User: The target is a DUF86 domain-containing protein from Microbacteriaceae: MRRTDRECLQDALDHLTVLQAHLAESDRDDQMVMDAAALRLSAAIDSVALVSEETRKGAIDGSSWRLIKSMRNRIVHAYGFMDPAVLRATFDDDIGGFERDVRRLLETLRIG

The starting binder is a nanobody: EVQLVESGGGLVQAGGSLRLSCVASGIDKMSFGLAWYRQPPGNERDWVATIVLFLTDSADSVKGRFTVSRDNAKNTLYLQMNSLEPEDTATYYCWDRRRNIWGQGTLVTVSS

Predicted structure:
Amino acid sequence: MRRTDRECLQDALDHLTVLQAHLAESDRDDQMVMDAAALRLSAAIDSVALVSEETRKGAIDGSSWRLIKSMRNRIVHAYGFMDPAVLRATFDDDIGGFERDVRRLLETLRIG
Amino acid sequence: EVQLVESGGGLVQAGGSLRLSCVASGIDKMSFGLAWYRQPPGNERDWVATIVLFLTDSADSVKGRFTVSRDNAKNTLYLQMNSLEPEDTATYYCWDRRRNIWGQGTLVTVSS
Repeated sequence: MRRTDRECLQDALDHLTVLQAHLAESDRDDQMVMDAAALRLSAAIDSVALVSEETRKGAIDGSSWRLIKSMRNRIVHAYGFMDPAVLRATFDDDIGGFERDVRRLLETLRIG
Repeated sequence: EVQLVESGGGLVQAGGSLRLSCVASGIDKMSFGLAWYRQPPGNERDWVATIVLFLTDSADSVKGRFTVSRDNAKNTLYLQMNSLEPEDTATYYCWDRRRNIWGQGTLVTVSS
């Protein structure tokens, strides 16, 4: 069965919720915590990638989306070469904003 | 009230460099998905560079010459502009995607 845009967005939100819980309950300098958070981020991005382009563009502009996909590709294909400081800064400063974008898109679809 | 304030613009000779700053006021953290745009005299705003998840991308016309970065401790977004050309003459704006707010702009004039 094909998943709807709403279902894909909820999947992404579920991954991000687990990611945030890991970071809140654990030492952010713990490599195991960082690895689990990175995996959840890549899964969340993959779920957003299944959302139709028209829906996704409602909150995520094209230049931002290219960079979000690039982060996922680095986690999946080149994780050992990633700068840990970039990941930590992402989790500290940017992940909340990405989560809000996902929630905003999901709220729009529930209403409509 | 949240405002973005750009600075660092001015008159510079071709081949020179400038560093633009964008400081967020009225908040304690800059947003996810920050970008620089520019508006050449008599033209529409063009995208220059974006930083998301601490990854960056830029327009082909400035790639290799301009670098976007951020300093979370200072709530500041930067644009380092090197090898400036007369075609780079424009008012430069920073944009906070999440809040959909723009700064007032800073003028860069590149003379030959």

Where do they meet?

Expert: On a mostly helical surface of the target, where hydrophobic Leu67, Ile68 and Met71 lie among charged residues such as Asp61, Asp94, Arg100 and Asp101. The binder's CDR2 covers the hydrophobic part, with CDR1 and CDR3 alongside. Numbering is sequential along each chain, rather than by an antibody scheme. All structures and changes in binding here are computed, and none is confirmed by measurement.

User: What happens with Phe32Gly in the binder's CDR1 and Arg98Asn in CDR3?

Expert: The modelled interface improves greatly, and this variant becomes the template for further swaps. Gly32 gives up Phe32's packing against target Ile68, Asp94, Gly97 and Phe98. Arg98 sits near the target's like-charged Arg100, whereas Asn98 hydrogen-bonds to Arg100 and Asp101 and, through its backbone, to Arg104. Relief of repulsion may help, although binder Arg99 now approaches Arg100, and neither swap can be credited alone.

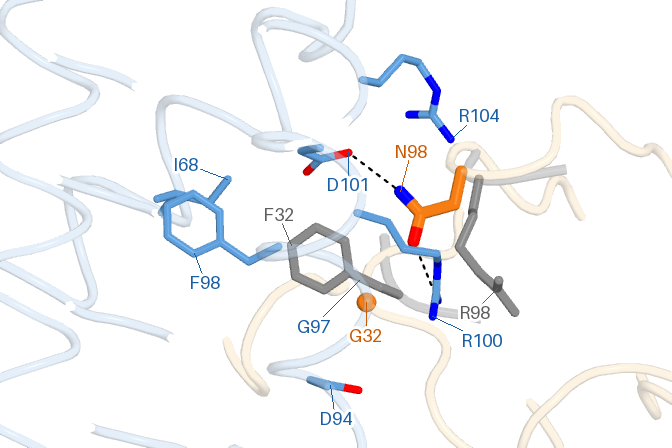
Phe32Gly and Arg98Asn, with old side chains in gray, new ones in orange and target residues, including Asp94, Arg100 and Asp101, in blue. Here and below, any dashes link polar atoms that lie close in one sampled model; the discussion ignores those that don't recur across predictions.

User: What about Leu55Gly in CDR2?

Expert: Computed binding drops sharply. Leu55 rests against target Ser70, Met71 and Arg74, and with glycine there the binder has no reliable placement. The leucine probably supplies important nonpolar cover.

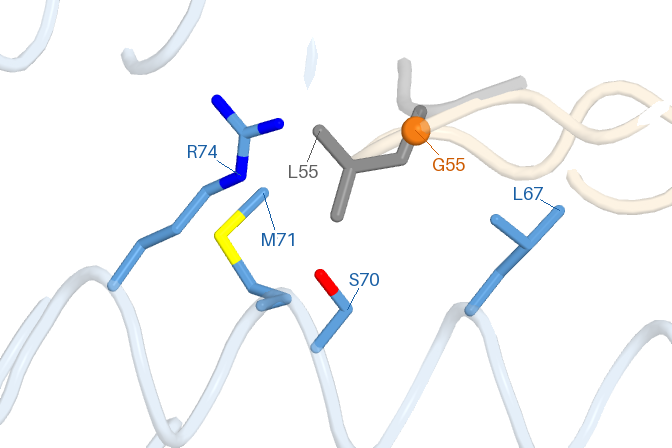
Leu55Gly laid onto the template's pose, near target Leu67, Ser70, Met71 and Arg74.

User: And Leu53Thr with Phe54Thr, in the same loop?

Expert: The modelled interface deteriorates badly. Thr53 still meets target Met71, Thr90 and Asp94, but loses Leu53's contact with Ile68 and its backbone hydrogen bonds to Thr90 and Asp94. Thr54 only grazes target Val86, where Phe54 lies against Ala89 and Thr90. Small polar side chains seem to fill this surface poorly, though either swap could be responsible.

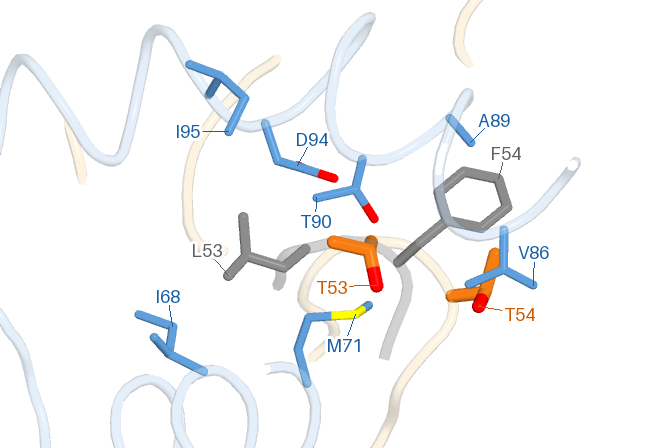
Leu53Thr and Phe54Thr beside target Ile68, Met71, Ala89, Thr90 and Asp94.

User: How does Thr50Lys in CDR2 fare together with Asn98Arg?

Expert: Computed binding goes down a long way. Lys50 keeps a hydrogen bond to target Ser63 and reaches Ser64 and Asp61, but abandons Thr50's packing on Leu67. Binder Arg97 loses its salt bridge to Asp61, so the lysine may be competing for that partner. Arg98 also puts positive charge back beside target Arg100, and the two effects cannot be separated.

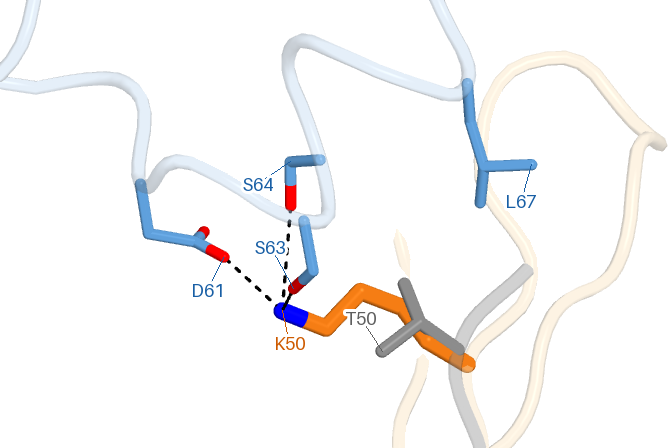
Thr50Lys with target Asp61, Ser63, Ser64 and Leu67.

User: What of Thr56Ser in CDR2 plus Asn98Gly?

Expert: Computed binding stays about level, and the template is kept. Threonine and serine alike only brush target Leu67. Gly98 retains the backbone hydrogen bond to target Arg104 while losing the bonds to Arg100 and Asp101. Binder Asp57 also loses its salt bridge to target Arg66, with no evident net cost.

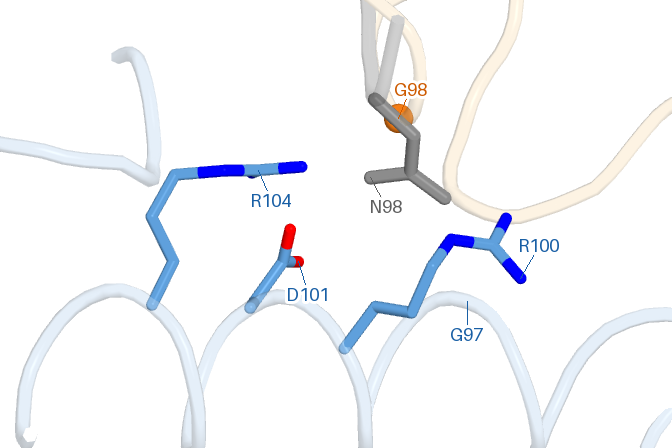
Asn98Gly near target Gly97, Arg100, Asp101 and Arg104.

User: What does Lys29Tyr do in CDR1?

Expert: It makes the modelled interface deteriorate severely. Lys29 lightly touches target Asp93, while Tyr29 lies against Arg100 and hydrogen-bonds to Arg104. Binder Asn98 loses its bond to Arg100, and binder Arg99 comes near the like-charged Arg104. Those disturbances may outweigh what the ring adds.

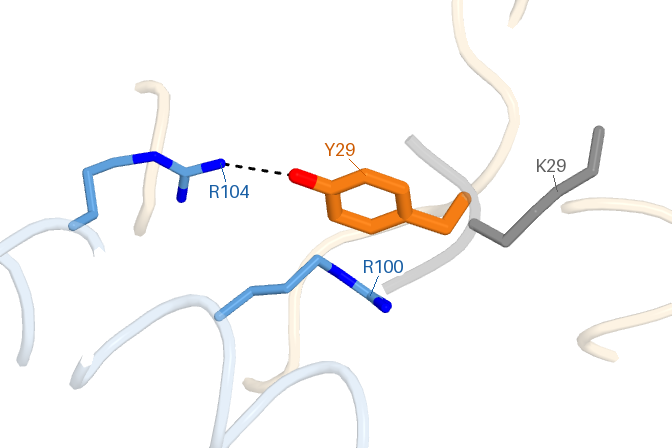
Lys29Tyr near target Arg100 and Arg104, with the old binder laid onto the new pose.

User: And Arg97Leu in CDR3?

Expert: Computed binding falls steeply. Arg97 forms salt bridges with target Asp61 and Asp101 and a hydrogen bond with Ser64. Leucine's side chain can make none of these, which may be why the prediction settles on no clear arrangement.

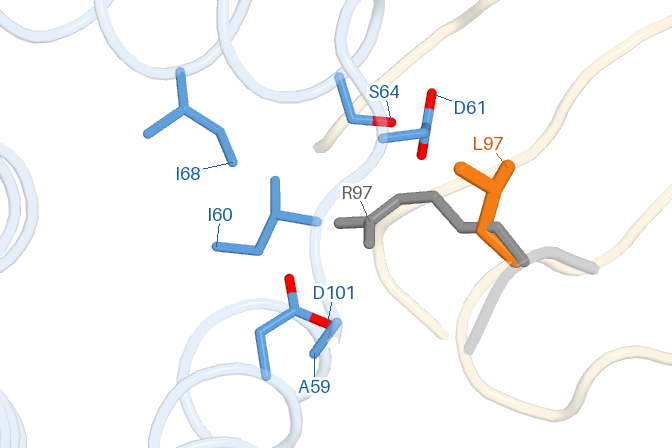
Arg97Leu laid onto the template's pose, near target Asp61, Ser64 and Asp101.

User: How about Thr50Tyr?

Expert: The modelled interface deteriorates drastically. Thr50 hydrogen-bonds to target Ser63 and sits against Leu67, but the tyrosine variant cannot be positioned with confidence. Both residues carry a hydroxyl, so the ring's bulk is the likely problem.

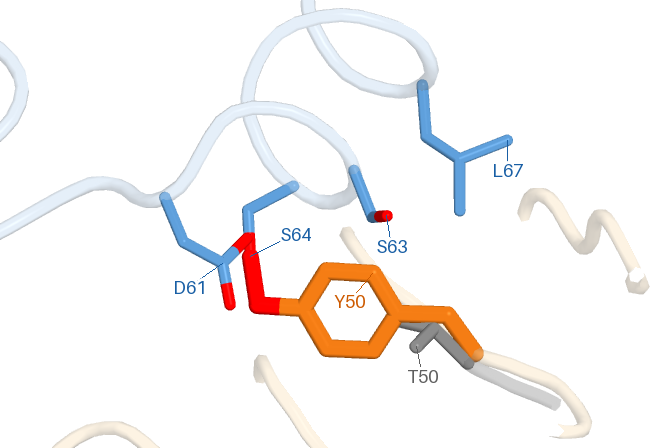
Thr50Tyr with target Asp61, Ser63, Ser64 and Leu67.

User: Does Ile51Val, next door, change anything?

Expert: Computed binding is essentially unchanged, and the template stays. Either side chain only skims target Leu67, so losing one carbon apparently matters little.

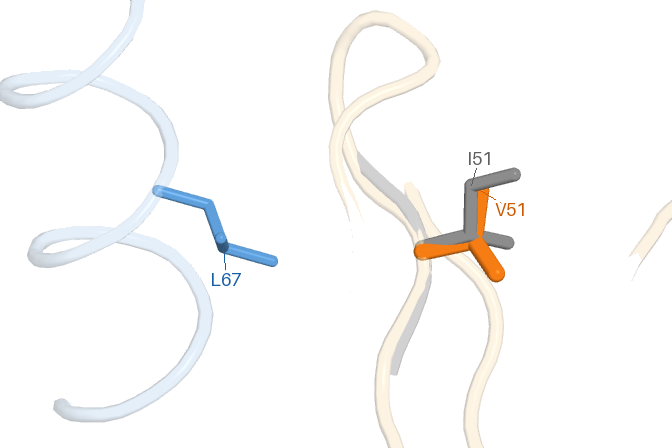
Ile51Val beside target Leu67.

User: What about Asn98Gly by itself?

Expert: The modelled interface holds steady, so the template keeps Asn98. Glycine again preserves the backbone bond to target Arg104 and drops those to Arg100 and Asp101, while binder Gly33 gains a backbone bond to target Asp94. The asparagine side chain therefore looks dispensable, and any benefit from Arg98Asn may come mainly from removing arginine.

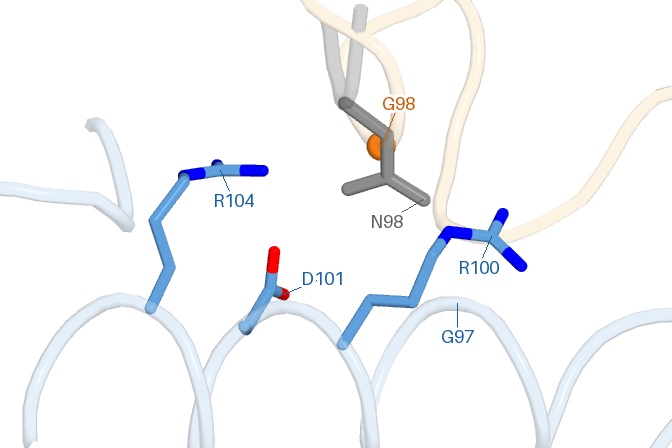
Asn98Gly with target Gly97, Arg100, Asp101 and Arg104.

User: And Trp95Ile in CDR3?

Expert: Computed binding goes down heavily. Trp95 has only slight contact with target Asp61, and Ile95 has no lasting contact at all. Meanwhile binder Arg97 loses its salt bridge to target Asp101 and its packing on Ser64, and binder Asn98 loses its bond to target Arg100. The tryptophan may brace the loop so that its neighbours reach their partners.

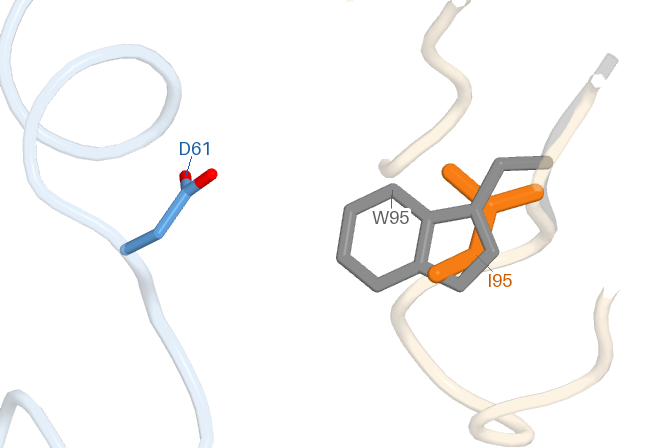
Trp95Ile near target Asp61.

User: What comes of Arg97Ser?

Expert: The modelled interface deteriorates. Ser97 makes only glancing contact with target Ala59, Asp61 and Ser64, and arginine's salt bridges and hydrogen bond are gone. Serine is polar, but probably too short to span this part of the site.

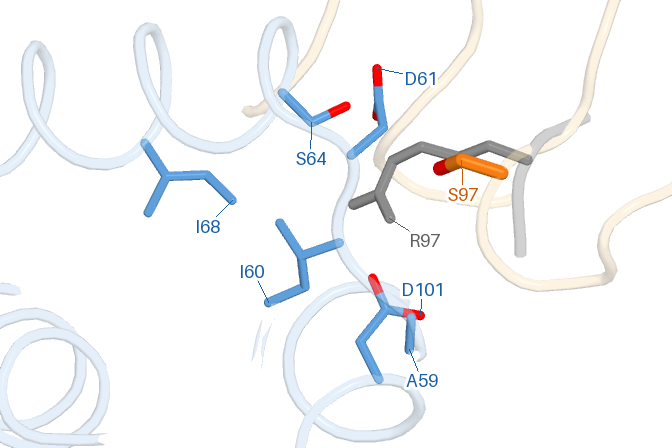
Arg97Ser among target Ala59, Asp61, Ser64 and Asp101.

User: What about Lys29Glu combined with Leu53Tyr?

Expert: Computed binding plunges, and no dependable pose emerges. Glu29 would put negative charge near target Asp93. Tyr53 would bring a hydroxyl to the largely nonpolar spot that Leu53 occupies by target Ile68 and Met71. Either could be costly, and this variant cannot tell us which.

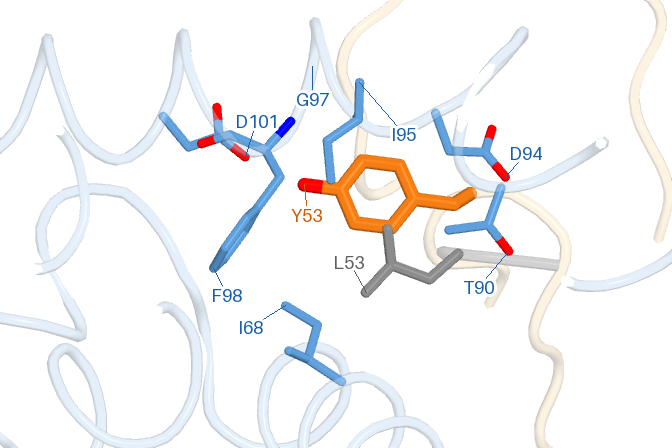
Leu53Tyr near target Ile68, Thr90, Asp94 and Phe98.

User: How does Arg97Lys do?

Expert: Computed binding goes down. Lys97 keeps the positive charge but merely rests against target Asp61, without arginine's salt bridges or its bond to Ser64. Charge alone seems insufficient: lysine ends in a single amino group, whereas arginine's broad tip can reach several partners.

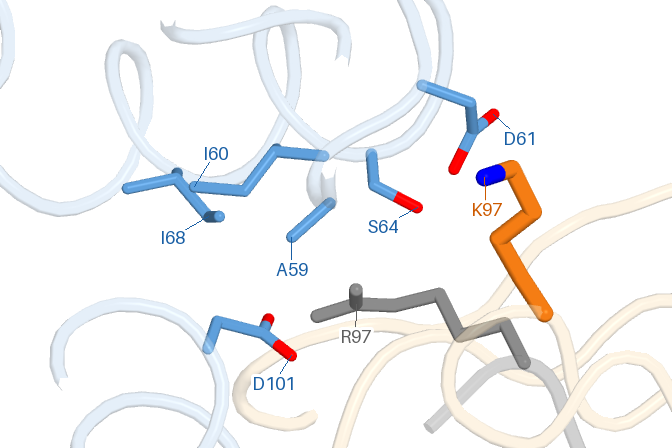
Arg97Lys with target Asp61, Ser64 and Asp101.

User: And Leu55Asp?

Expert: The modelled interface deteriorates greatly, leaving the binder's position uncertain. Aspartate could in principle pair with target Arg74, but it cannot replace leucine's nonpolar contact with Met71. Like the glycine variant, this suggests a need for hydrophobic bulk.

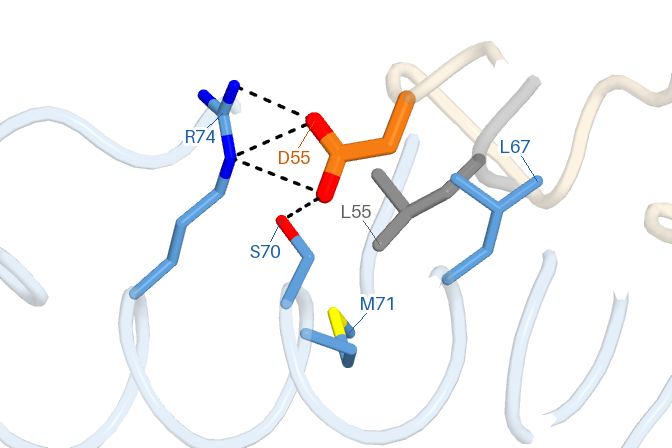
Leu55Asp beside target Leu67, Ser70, Met71 and Arg74.

User: What happens with Gly32Tyr?

Expert: Down goes computed binding. Gly32 hardly meets the target, while Tyr32 lies against its Asp94, Gly97, Phe98 and Asp101 and hydrogen-bonds to Asp101. However, binder Asn72 loses its packing on target Asp93, and binder Asn98 its bond to target Arg100. The ring may keep nearby residues from settling, despite its own added contact.

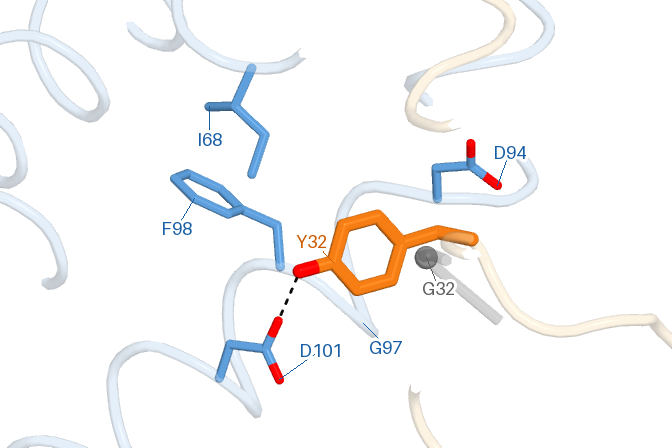
Gly32Tyr near target Asp94, Gly97, Phe98 and Asp101.

User: What about Arg97Gln?

Expert: The modelled interface improves, and this variant is the new template. Gln97 gives up the salt bridges but hydrogen-bonds to target Ser64, Asp101 and the backbone of Ala59 and Asp61, while packing against Ile60 and Asp61. Its amide both donates and accepts hydrogen bonds. Given the leucine, serine and lysine results, reach and a versatile polar tip seem to matter more than charge.

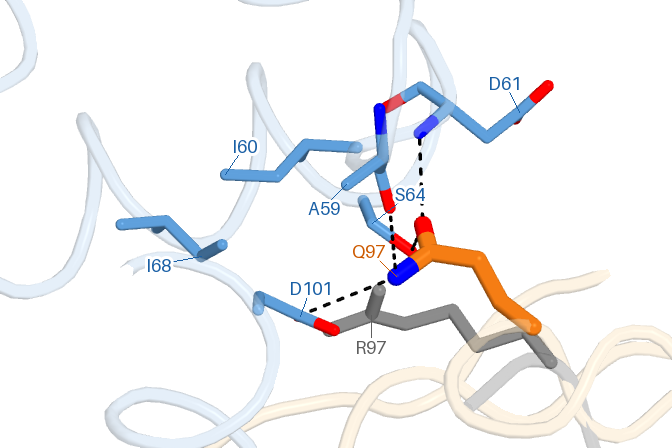
Arg97Gln among target Ala59, Ile60, Asp61, Ser64 and Asp101.

User: And Leu53Phe?

Expert: Computed binding goes up, and the template takes on this swap. Phe53 keeps leucine's contacts with target Ile68, Met71, Thr90 and Asp94, including the backbone hydrogen bonds, and extends to Leu41 and Phe98. The ring appears to fill a hydrophobic pocket more completely. So aromatic size alone is unlikely to explain the earlier variant pairing Tyr53 with Glu29.

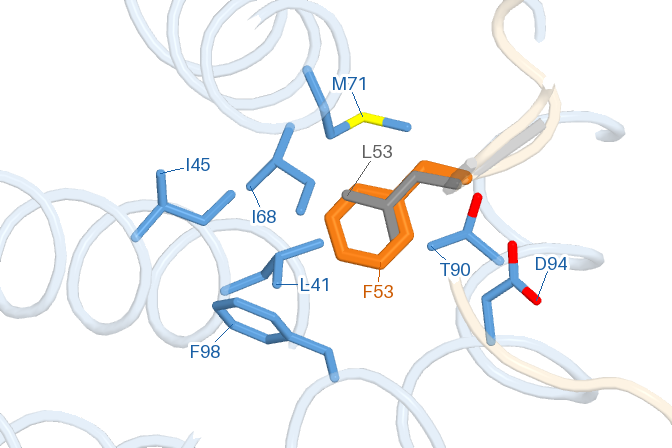
Leu53Phe with target Leu41, Ile68, Met71, Thr90, Asp94 and Phe98.

User: How does Met30Arg in CDR1 fare?

Expert: It makes the modelled interface deteriorate. Met30 is in faint contact with target Asp93 and Asp94, and Arg30 packs against Asp93 without forming a salt bridge. Binder Lys29, which in this template salt-bridges to target Asp93 and bonds to the backbone of Asp92, loses both interactions. Arginine seems to displace a better-placed neighbour, and a new salt bridge from binder Asp28 to target Arg100 does not compensate.

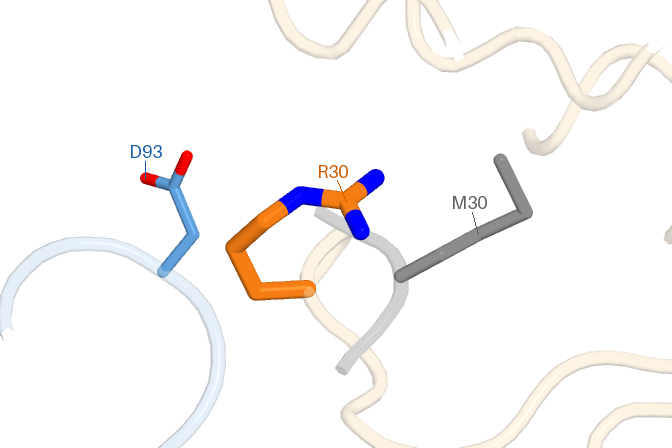
Met30Arg beside target Asp93.

User: Which design comes out best overall?

Expert: The template carrying Phe32Gly, Leu53Phe, Arg97Gln and Arg98Asn. Its computed binding is far above that of the starting nanobody, and its interface is predicted with confidence.

Its sequence is: EVQLVESGGGLVQAGGSLRLSCVASGIDKMSGGLAWYRQPPGNERDWVATIVFFLTDSADSVKGRFTVSRDNAKNTLYLQMNSLEPEDTATYYCWDQNRNIWGQGTLVTVSS

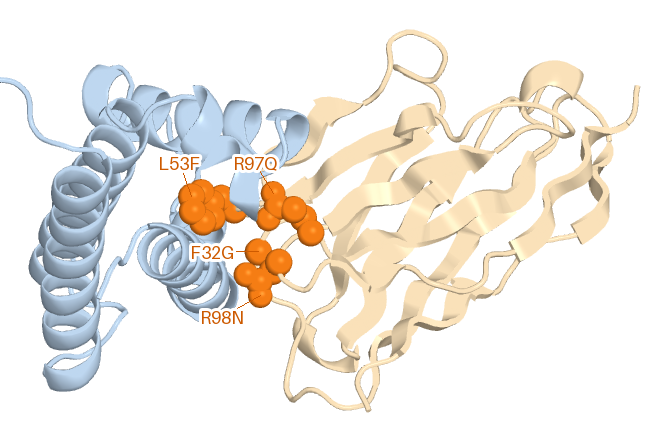
The whole final complex, with the target in pale blue, the binder in pale orange and side chains that differ from the start as orange spheres.

User: So what does this target want from a binder?

Expert: The predictions favor a hydrophobic CDR2, with Phe53 reaching toward target Leu41, Ile68 and Phe98, and Leu55 covering Met71. Phe54 lies against target Ala89 and Thr90, though its contribution is not isolated. Compact Thr50 suits the space by target Ser63 and Leu67.

Around that core, they favor glutamine at binder position 97 for hydrogen bonds around target Asp61, Ser64 and Asp101, with Trp95 kept as a likely support. Position 98 does well with a small neutral residue, position 32 with glycine, and Lys29 is worth keeping near target Asp93.

They weigh against shrinking position 55 or making it acidic, against tyrosine at 29, 32 or 50, against arginine at 30, and against leucine, serine or lysine at 97. Positive charge at 98, beside target Arg100, also looks best avoided, though that evidence comes only from paired swaps.